# Reviewing nanobody edits against endoribonuclease YbeY

An aspartate with greasy neighbours is the most distinctive residue of this site on the bacterial endoribonuclease YbeY. It lies on a strand, near a patch of phenylalanine, leucine and proline side chains, with a highly charged loop alongside.

The target sequence is: MIFHIVNVLISQDEDIDLKINESDLTRCTRHINKELKTFRSKNPCLTVSLRFTSVKNMKKLNFSFSGVNKETNVLSFAPDLKEKDEKDNYVGDVAICVDVLKREAKHQNKDFLDHLLHLFTHGVLHLLGYTHGSDGKASEMEALEKQVLKKLGIEDPYQIEL

The starting nanobody (VHH) is: EVQLVESGGGLVQPGGSLRLSCVGSGRTDSIYSTGWYRQAPGQEPEFLARIFYFGALKYADSVKGRFTISRDLAKSTVYLQMDYLKPEDTAVYYCNAVLVRNRDEAWGQGTQVTVSS

Predicted structure:
Amino acid sequence: MIFHIVNVLISQDEDIDLKINESDLTRCTRHINKELKTFRSKNPCLTVSLRFTSVKNMKKLNFSFSGVNKETNVLSFAPDLKEKDEKDNYVGDVAICVDVLKREAKHQNKDFLDHLLHLFTHGVLHLLGYTHGSDGKASEMEALEKQVLKKLGIEDPYQIEL
Amino acid sequence: EVQLVESGGGLVQPGGSLRLSCVGSGRTDSIYSTGWYRQAPGQEPEFLARIFYFGALKYADSVKGRFTISRDLAKSTVYLQMDYLKPEDTAVYYCNAVLVRNRDEAWGQGTQVTVSS
Repeated sequence: MIFHIVNVLISQDEDIDLKINESDLTRCTRHINKELKTFRSKNPCLTVSLRFTSVKNMKKLNFSFSGVNKETNVLSFAPDLKEKDEKDNYVGDVAICVDVLKREAKHQNKDFLDHLLHLFTHGVLHLLGYTHGSDGKASEMEALEKQVLKKLGIEDPYQIEL
Repeated sequence: EVQLVESGGGLVQPGGSLRLSCVGSGRTDSIYSTGWYRQAPGQEPEFLARIFYFGALKYADSVKGRFTISRDLAKSTVYLQMDYLKPEDTAVYYCNAVLVRNRDEAWGQGTQVTVSS
């Protein structure tokens, strides 16, 4: 029997009208759990907030969190650790900029949902403590992402260009 | 800079209800989360509830089911609805904001809640 260890709370900015099937995100998080060699010592129900936002608001978020006054495709941020209760498994937030997502999917010749699930997977892995940036760690994170997306039936995002 | 002002405290009988307000001013767009704490004389501060940037909620076990945190973003106000109050809930109640960058904090001045028969 497989337990869900990531629960997704979906929200959108007021000017965003994106229709997302919650079952796709739940299926995505189920595969993330499988590929992470997850622990089963306590039955943690991890919660992630997923926010769909605009270019304008993403610029504000990125500036506030990173000091960069520029939109980005996905941004991950964790809650204040001072108040983290081990029983209350809120992991953090993933914000996805809808217009950047659309632009990248079109430019990279990717299906919109496929690219969304890729960005979401990336954001969740970042919240769970995987880093992206060094060559060795980048390969491990990319391998994890690829395995999750493969279980979802999504083509390898790092080999589409041929 | 963010400034927070609590209100809504007072005297209430056991089993009664109060609604606290935390009104923010200044750079409220920089708030990552807003929470409520309480402190009785001679006691350590106790975490009660927190609302995060995108609406996620966290409650301490001691108040879960009796207290409800909510917000009105247009008014820059966070609320704490307190139901089924007990004498043990008597304390000064403080709101707290954690800011997006640096994890700096802002605190209100507190509002007294007294639950007495």

All structures and binding outcomes here are predictions, with no measured affinities behind them. Residues are numbered sequentially along each chain, not by an antibody scheme. Each variant is made from the best design so far, called the reference, and compared with it.

## F54K

Lysine in place of Phe54, in the binder's CDR2, is predicted to be harmful. The phenylalanine ring lies against target Arg51, Leu61, Phe77, Asp93 and Ala95, whereas the lysine variant cannot be placed reliably. Lysine might seem a partner for that aspartate, but it probably gives up a broad nonpolar contact while bringing positive charge near the arginine. Phe54 stays.

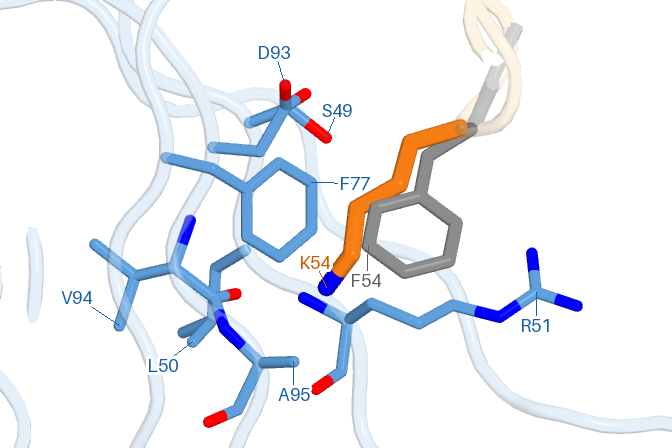
F54K is laid onto the reference pose, with the old side chain gray, the new one orange and target residues, including Arg51, Phe77 and Asp93, blue. Here and below, any dashes link polar atoms that lie close in one sampled model; a bond that most other predictions lack is treated as absent in the text.

## Y32W

The CDR1 variant Y32W is predicted to bind worse than the starting design. Binder Tyr32 rests against target Phe65, Phe77 and Pro79 and hydrogen-bonds to Asp93. With tryptophan, no dependable binding arrangement emerges. The larger ring may fit poorly, and its NH is unlikely to reach where the tyrosine hydroxyl does. The edit is dropped.

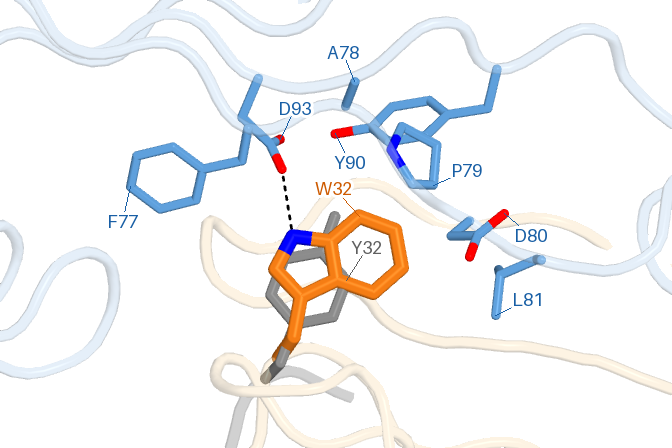
Y32W is shown with target Phe77, Pro79, Tyr90 and Asp93.

## Y32F

With phenylalanine at the same position, predicted affinity falls. The complex is too uncertain to read new contacts from, but the edit is informative because it removes only the hydroxyl. The likely cost is the hydrogen bond to target Asp93, which a plain aromatic ring cannot supply. The starting design remains the reference.

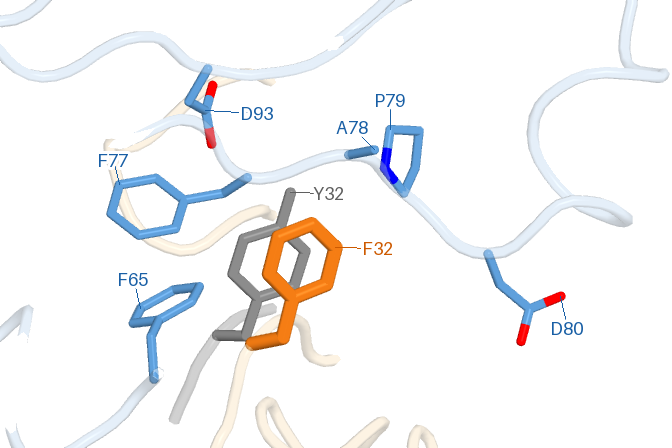
Y32F appears among target Phe65, Phe77, Pro79 and Asp93.

## K58R

Exchanging Lys58 of CDR2 for arginine is predicted to be harmless, with no clear benefit. The lysine lies against Asp85 and Asp88 in the target's charged loop. Arginine forms salt bridges with target Glu83 and Asp88, and binder Tyr32 gains a hydrogen bond to the backbone of target Phe77. Charge pairs on a loop may only just repay the cost of displacing water and ordering side chains. The edit is not kept.

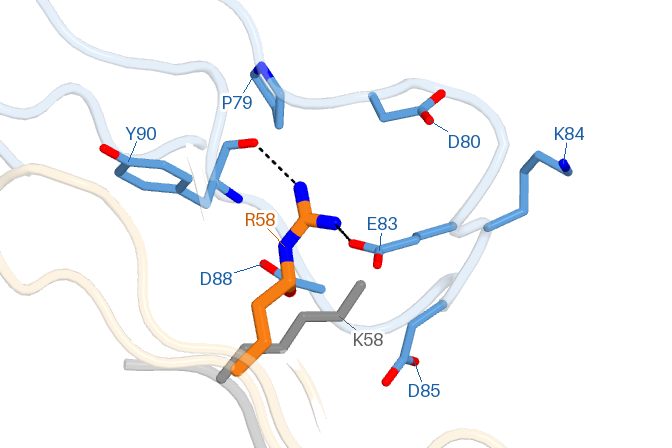
K58R is drawn beside target Glu83, Asp85 and Asp88.

## K58T

Threonine at position 58 makes the nanobody far more likely to bind, by the model. The shorter side chain still touches target Asp88 but leaves Asp85. Three other binder residues now meet target Glu83: Tyr32 and Phe52 lie against it, and Ser33 hydrogen-bonds to it. Binder Phe54 loses its contact with target Phe77.

Lysine and arginine are both long and positive, so one reading is that a compact, neutral residue lets the target loop settle more comfortably against the binder. K58T becomes the reference.

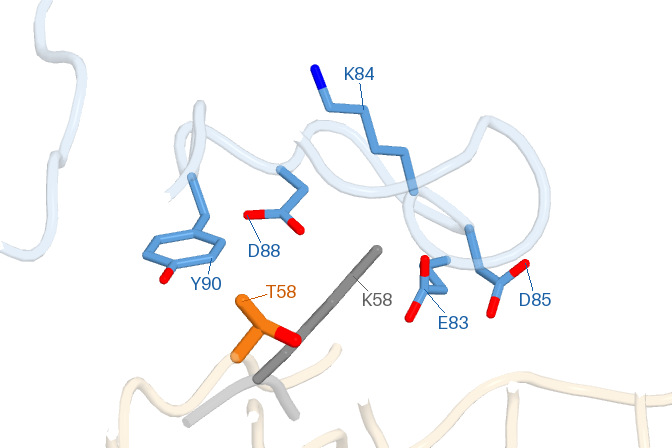
K58T is shown with target Glu83, Asp85, Asp88 and Tyr90.

## Y32L

Predicted affinity falls sharply when leucine replaces binder Tyr32. In the new reference, the tyrosine touches target Phe65, Phe77, Pro79, Glu83 and Asp93, and retains its hydrogen bond to Asp93. The leucine variant has no trustworthy placement. Leucine offers neither a flat ring nor a polar tip, which suggests that hydrophobicity alone is insufficient here. Tyr32 is retained.

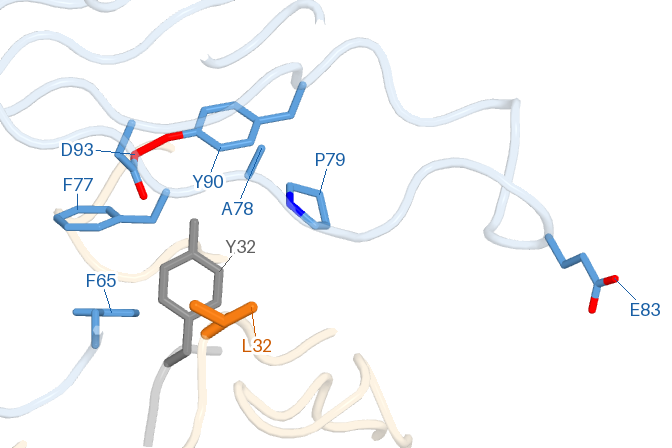
Y32L appears with target Phe65, Phe77, Pro79, Glu83 and Asp93.

## F52G

Removing the side chain of CDR2's Phe52 leaves predicted binding about the same. The ring sits against target Pro79, Glu83 and Tyr90, while glycine only grazes Tyr90. The nanobody shifts, bringing its Tyr32 to target Tyr90, its Phe47 to Asp88 and its Phe54 back to Phe77. Meanwhile, binder Tyr32 and Arg50 lose their packing against target Glu83, and Ser33 loses its hydrogen bond.

The new contacts may offset the losses. The result also cautions against crediting target Glu83 alone for the effect of K58T. The reference keeps Phe52.

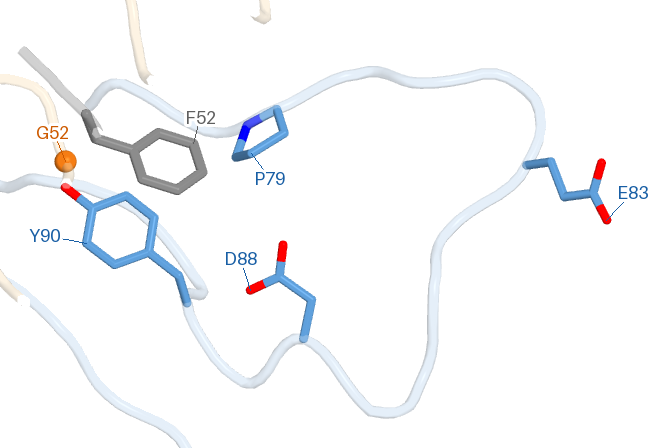
F52G is drawn with target Pro79, Glu83, Asp88 and Tyr90.

## Y32W with Thr58 in place

On the K58T background, Y32W is predicted to be very harmful. The tyrosine's ring contacts and its bond to target Asp93 again give way to a complex that cannot be modelled with confidence. Shortening binder residue 58 apparently does nothing to accommodate tryptophan, and the edit is discarded.

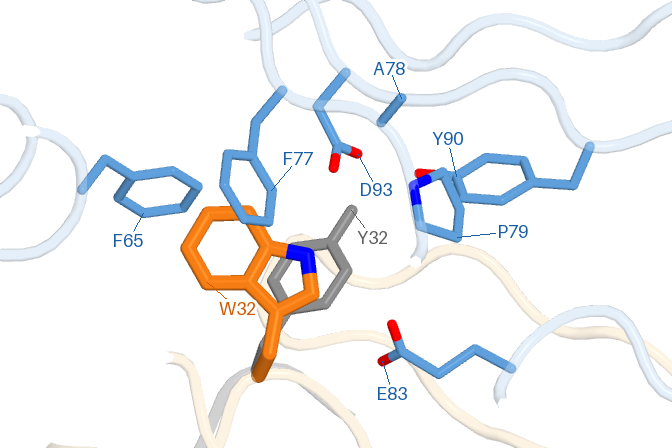
Y32W is overlaid on the reference pose, among target Phe65, Phe77, Pro79 and Asp93.

## Y32V

A valine at binder position 32 is predicted to bind much worse, so the reference stands. There is no reliable structure to inspect, but valine is probably too short to span the target's Phe77 and Pro79, and its side chain cannot hydrogen-bond to Asp93. Tryptophan, phenylalanine, leucine and valine differ widely in size, yet all lack the tyrosine hydroxyl.

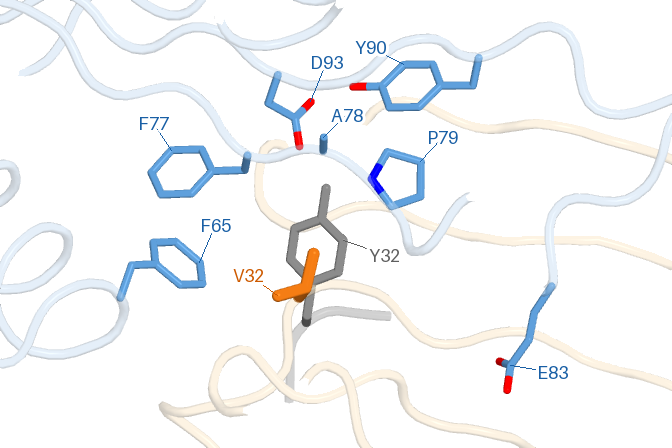
Y32V is shown near target Phe65, Phe77, Pro79 and Asp93.

## V100L

Lengthening Val100 of CDR3 to leucine is predicted to be helpful. Valine touches Ser64 and Phe65 on the target helix, while leucine touches Ser64 and reaches Phe77 on the strand. Elsewhere, binder Arg50 gains a salt bridge with target Glu86. Binder Tyr32 loses contact with target Phe65 and Glu83, and binder Phe52 also parts from Glu83.

The longer reach into the hydrophobic patch plausibly explains the gain, although the accompanying rearrangements may contribute. V100L joins K58T in the reference.

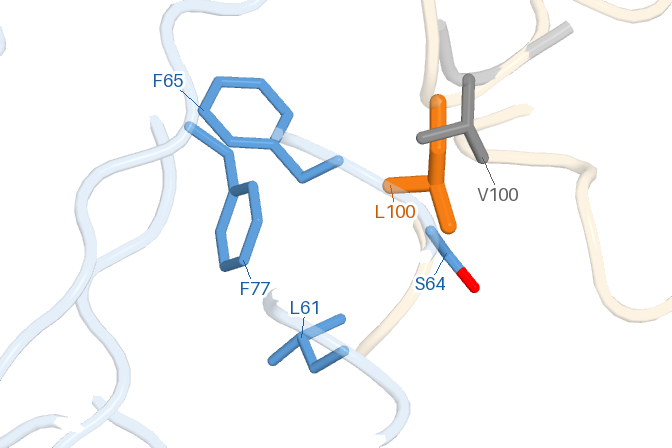
V100L appears with target Leu61, Ser64, Phe65 and Phe77.

## R103T

By the model, the CDR3 edit R103T leaves the nanobody far less likely to bind. Arg103 hydrogen-bonds to the backbone of target Ala78 and lies against Asp80. Threonine keeps only the Asp80 contact. It probably lacks the length to reach that backbone, and it removes a positive charge next to an acidic residue. Arg103 stays.

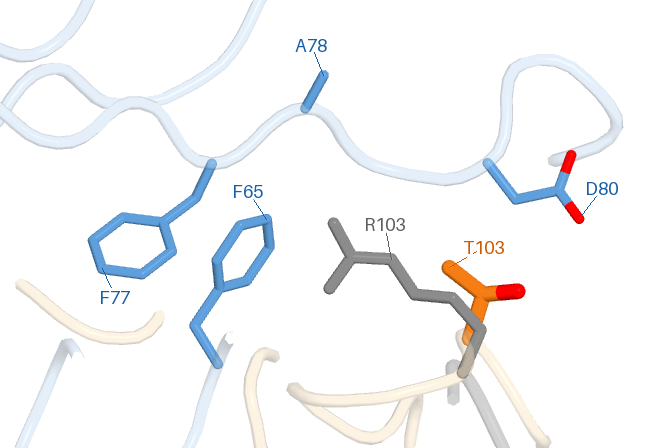
R103T is drawn beside target Phe77, Ala78 and Asp80.

## R101Y

Predicted affinity drops with tyrosine in place of Arg101 in CDR3. The arginine only brushes target Phe63, Ser64, Phe65 and Gly67, whereas the tyrosine makes a backbone-to-backbone hydrogen bond with Ser64. These contacts do not explain the loss, and the edit is not carried forward.

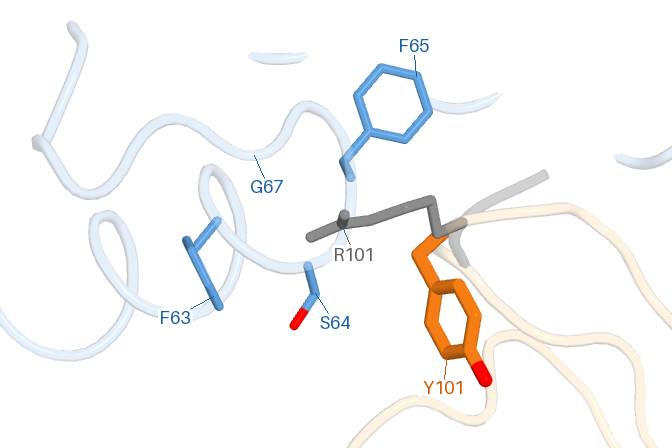
R101Y is shown with target Phe63, Ser64, Phe65 and Gly67.

## Y53L

The CDR2 variant Y53L is predicted to bind better. Tyrosine contacts target Leu61, and leucine contacts both Leu61 and Phe77. In the binder's framework, Asp61 also regains the salt bridge with target Lys87 seen in the starting design. A branched aliphatic side chain seems to fit this nonpolar surface better than a tyrosine whose hydroxyl has no evident partner. Y53L enters the reference alongside K58T and V100L.

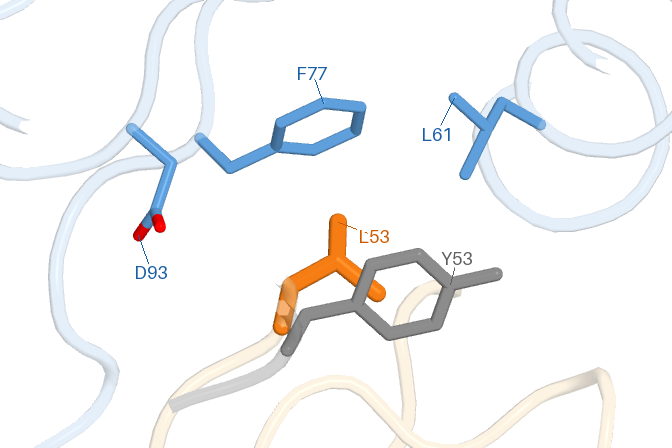
Y53L appears beside target Leu61, Phe77 and Asp93.

## F52Y

Adding a hydroxyl to binder Phe52 makes no appreciable difference to predicted affinity. Either ring rests on target Pro79 and Tyr90, and the hydroxyl finds no hydrogen bond across the interface. Binder Thr58 picks up a contact with target Tyr90. Together with F52G, this suggests a tolerant position. The reference is unchanged.

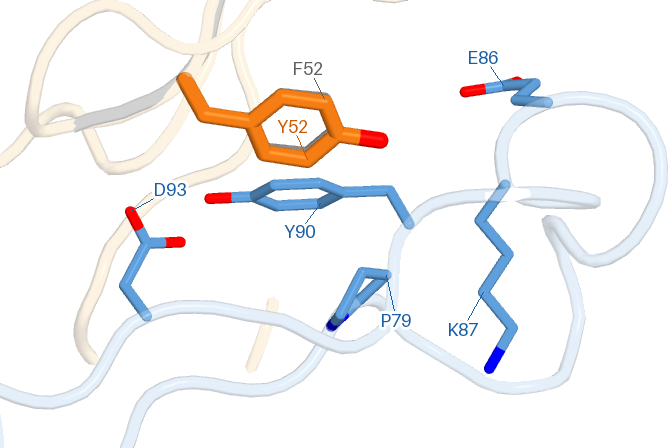
F52Y is drawn with target Pro79, Glu86, Lys87 and Tyr90.

## A56G

Trimming Ala56 of CDR2 to glycine is predicted to be harmless but no improvement. Alanine's methyl group meets target Tyr90, while glycine makes only glancing contact with Leu9 and Tyr90. Binder Thr58 now touches that tyrosine, and binder Arg101 gains a backbone-to-backbone hydrogen bond with target Ser64, perhaps making up for the missing methyl. Ala56 is kept.

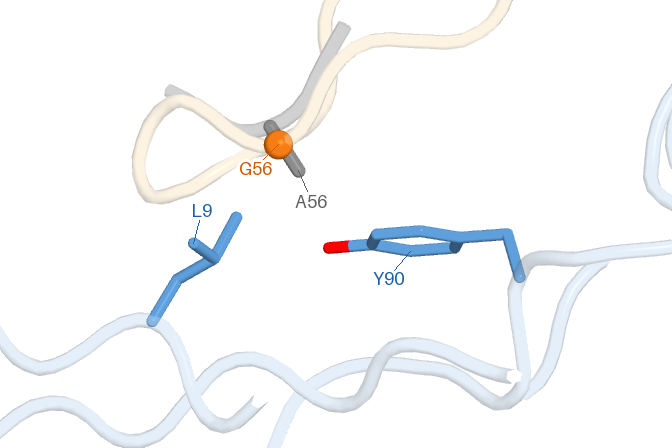
A56G is shown with target Leu9 and Tyr90.

## Y53L, K58T and V100L together

The best design overall carries these three edits and is predicted to bind far better than the start, with a confidently modelled interface.

Its sequence is: EVQLVESGGGLVQPGGSLRLSCVGSGRTDSIYSTGWYRQAPGQEPEFLARIFLFGALTYADSVKGRFTISRDLAKSTVYLQMDYLKPEDTAVYYCNAVLLRNRDEAWGQGTQVTVSS

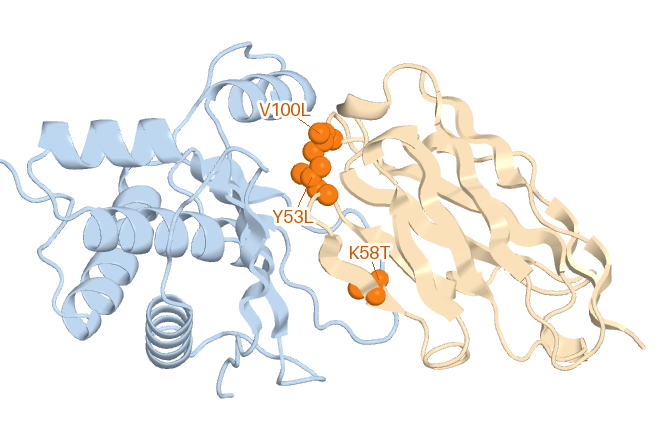
The whole final complex shows the target in pale blue and the binder in pale orange, with the side chains changed by Y53L, K58T and V100L as orange spheres.

## What YbeY wants from a binder

The predictions favor a tyrosine at binder position 32. In the final model it lies against target Phe77, Ala78 and Pro79 and hydrogen-bonds to Asp93 and the Phe77 backbone. Around it they favor nonpolar side chains: leucines at 53 and 100 and phenylalanine at 54. All three converge on target Phe77 and between them also cover Leu61, Phe65 and Ala95.

Positive charge appears useful in particular places. Binder Arg103 bonds to the backbone of target Ala78 and forms a salt bridge with Asp80. Binder Arg101, preferred over tyrosine, bonds to the backbone of target Phe63 in the final model. At binder position 58, however, small neutral threonine is favored over lysine or arginine, despite the acidic residues nearby. Positions 52 and 56, facing target Tyr90, tolerate the edits tried.

The predictions argue against replacing the binder's Tyr32, putting lysine at 54, shortening Arg103 to threonine, or assuming that an extra salt bridge to the target's charged loop will improve binding.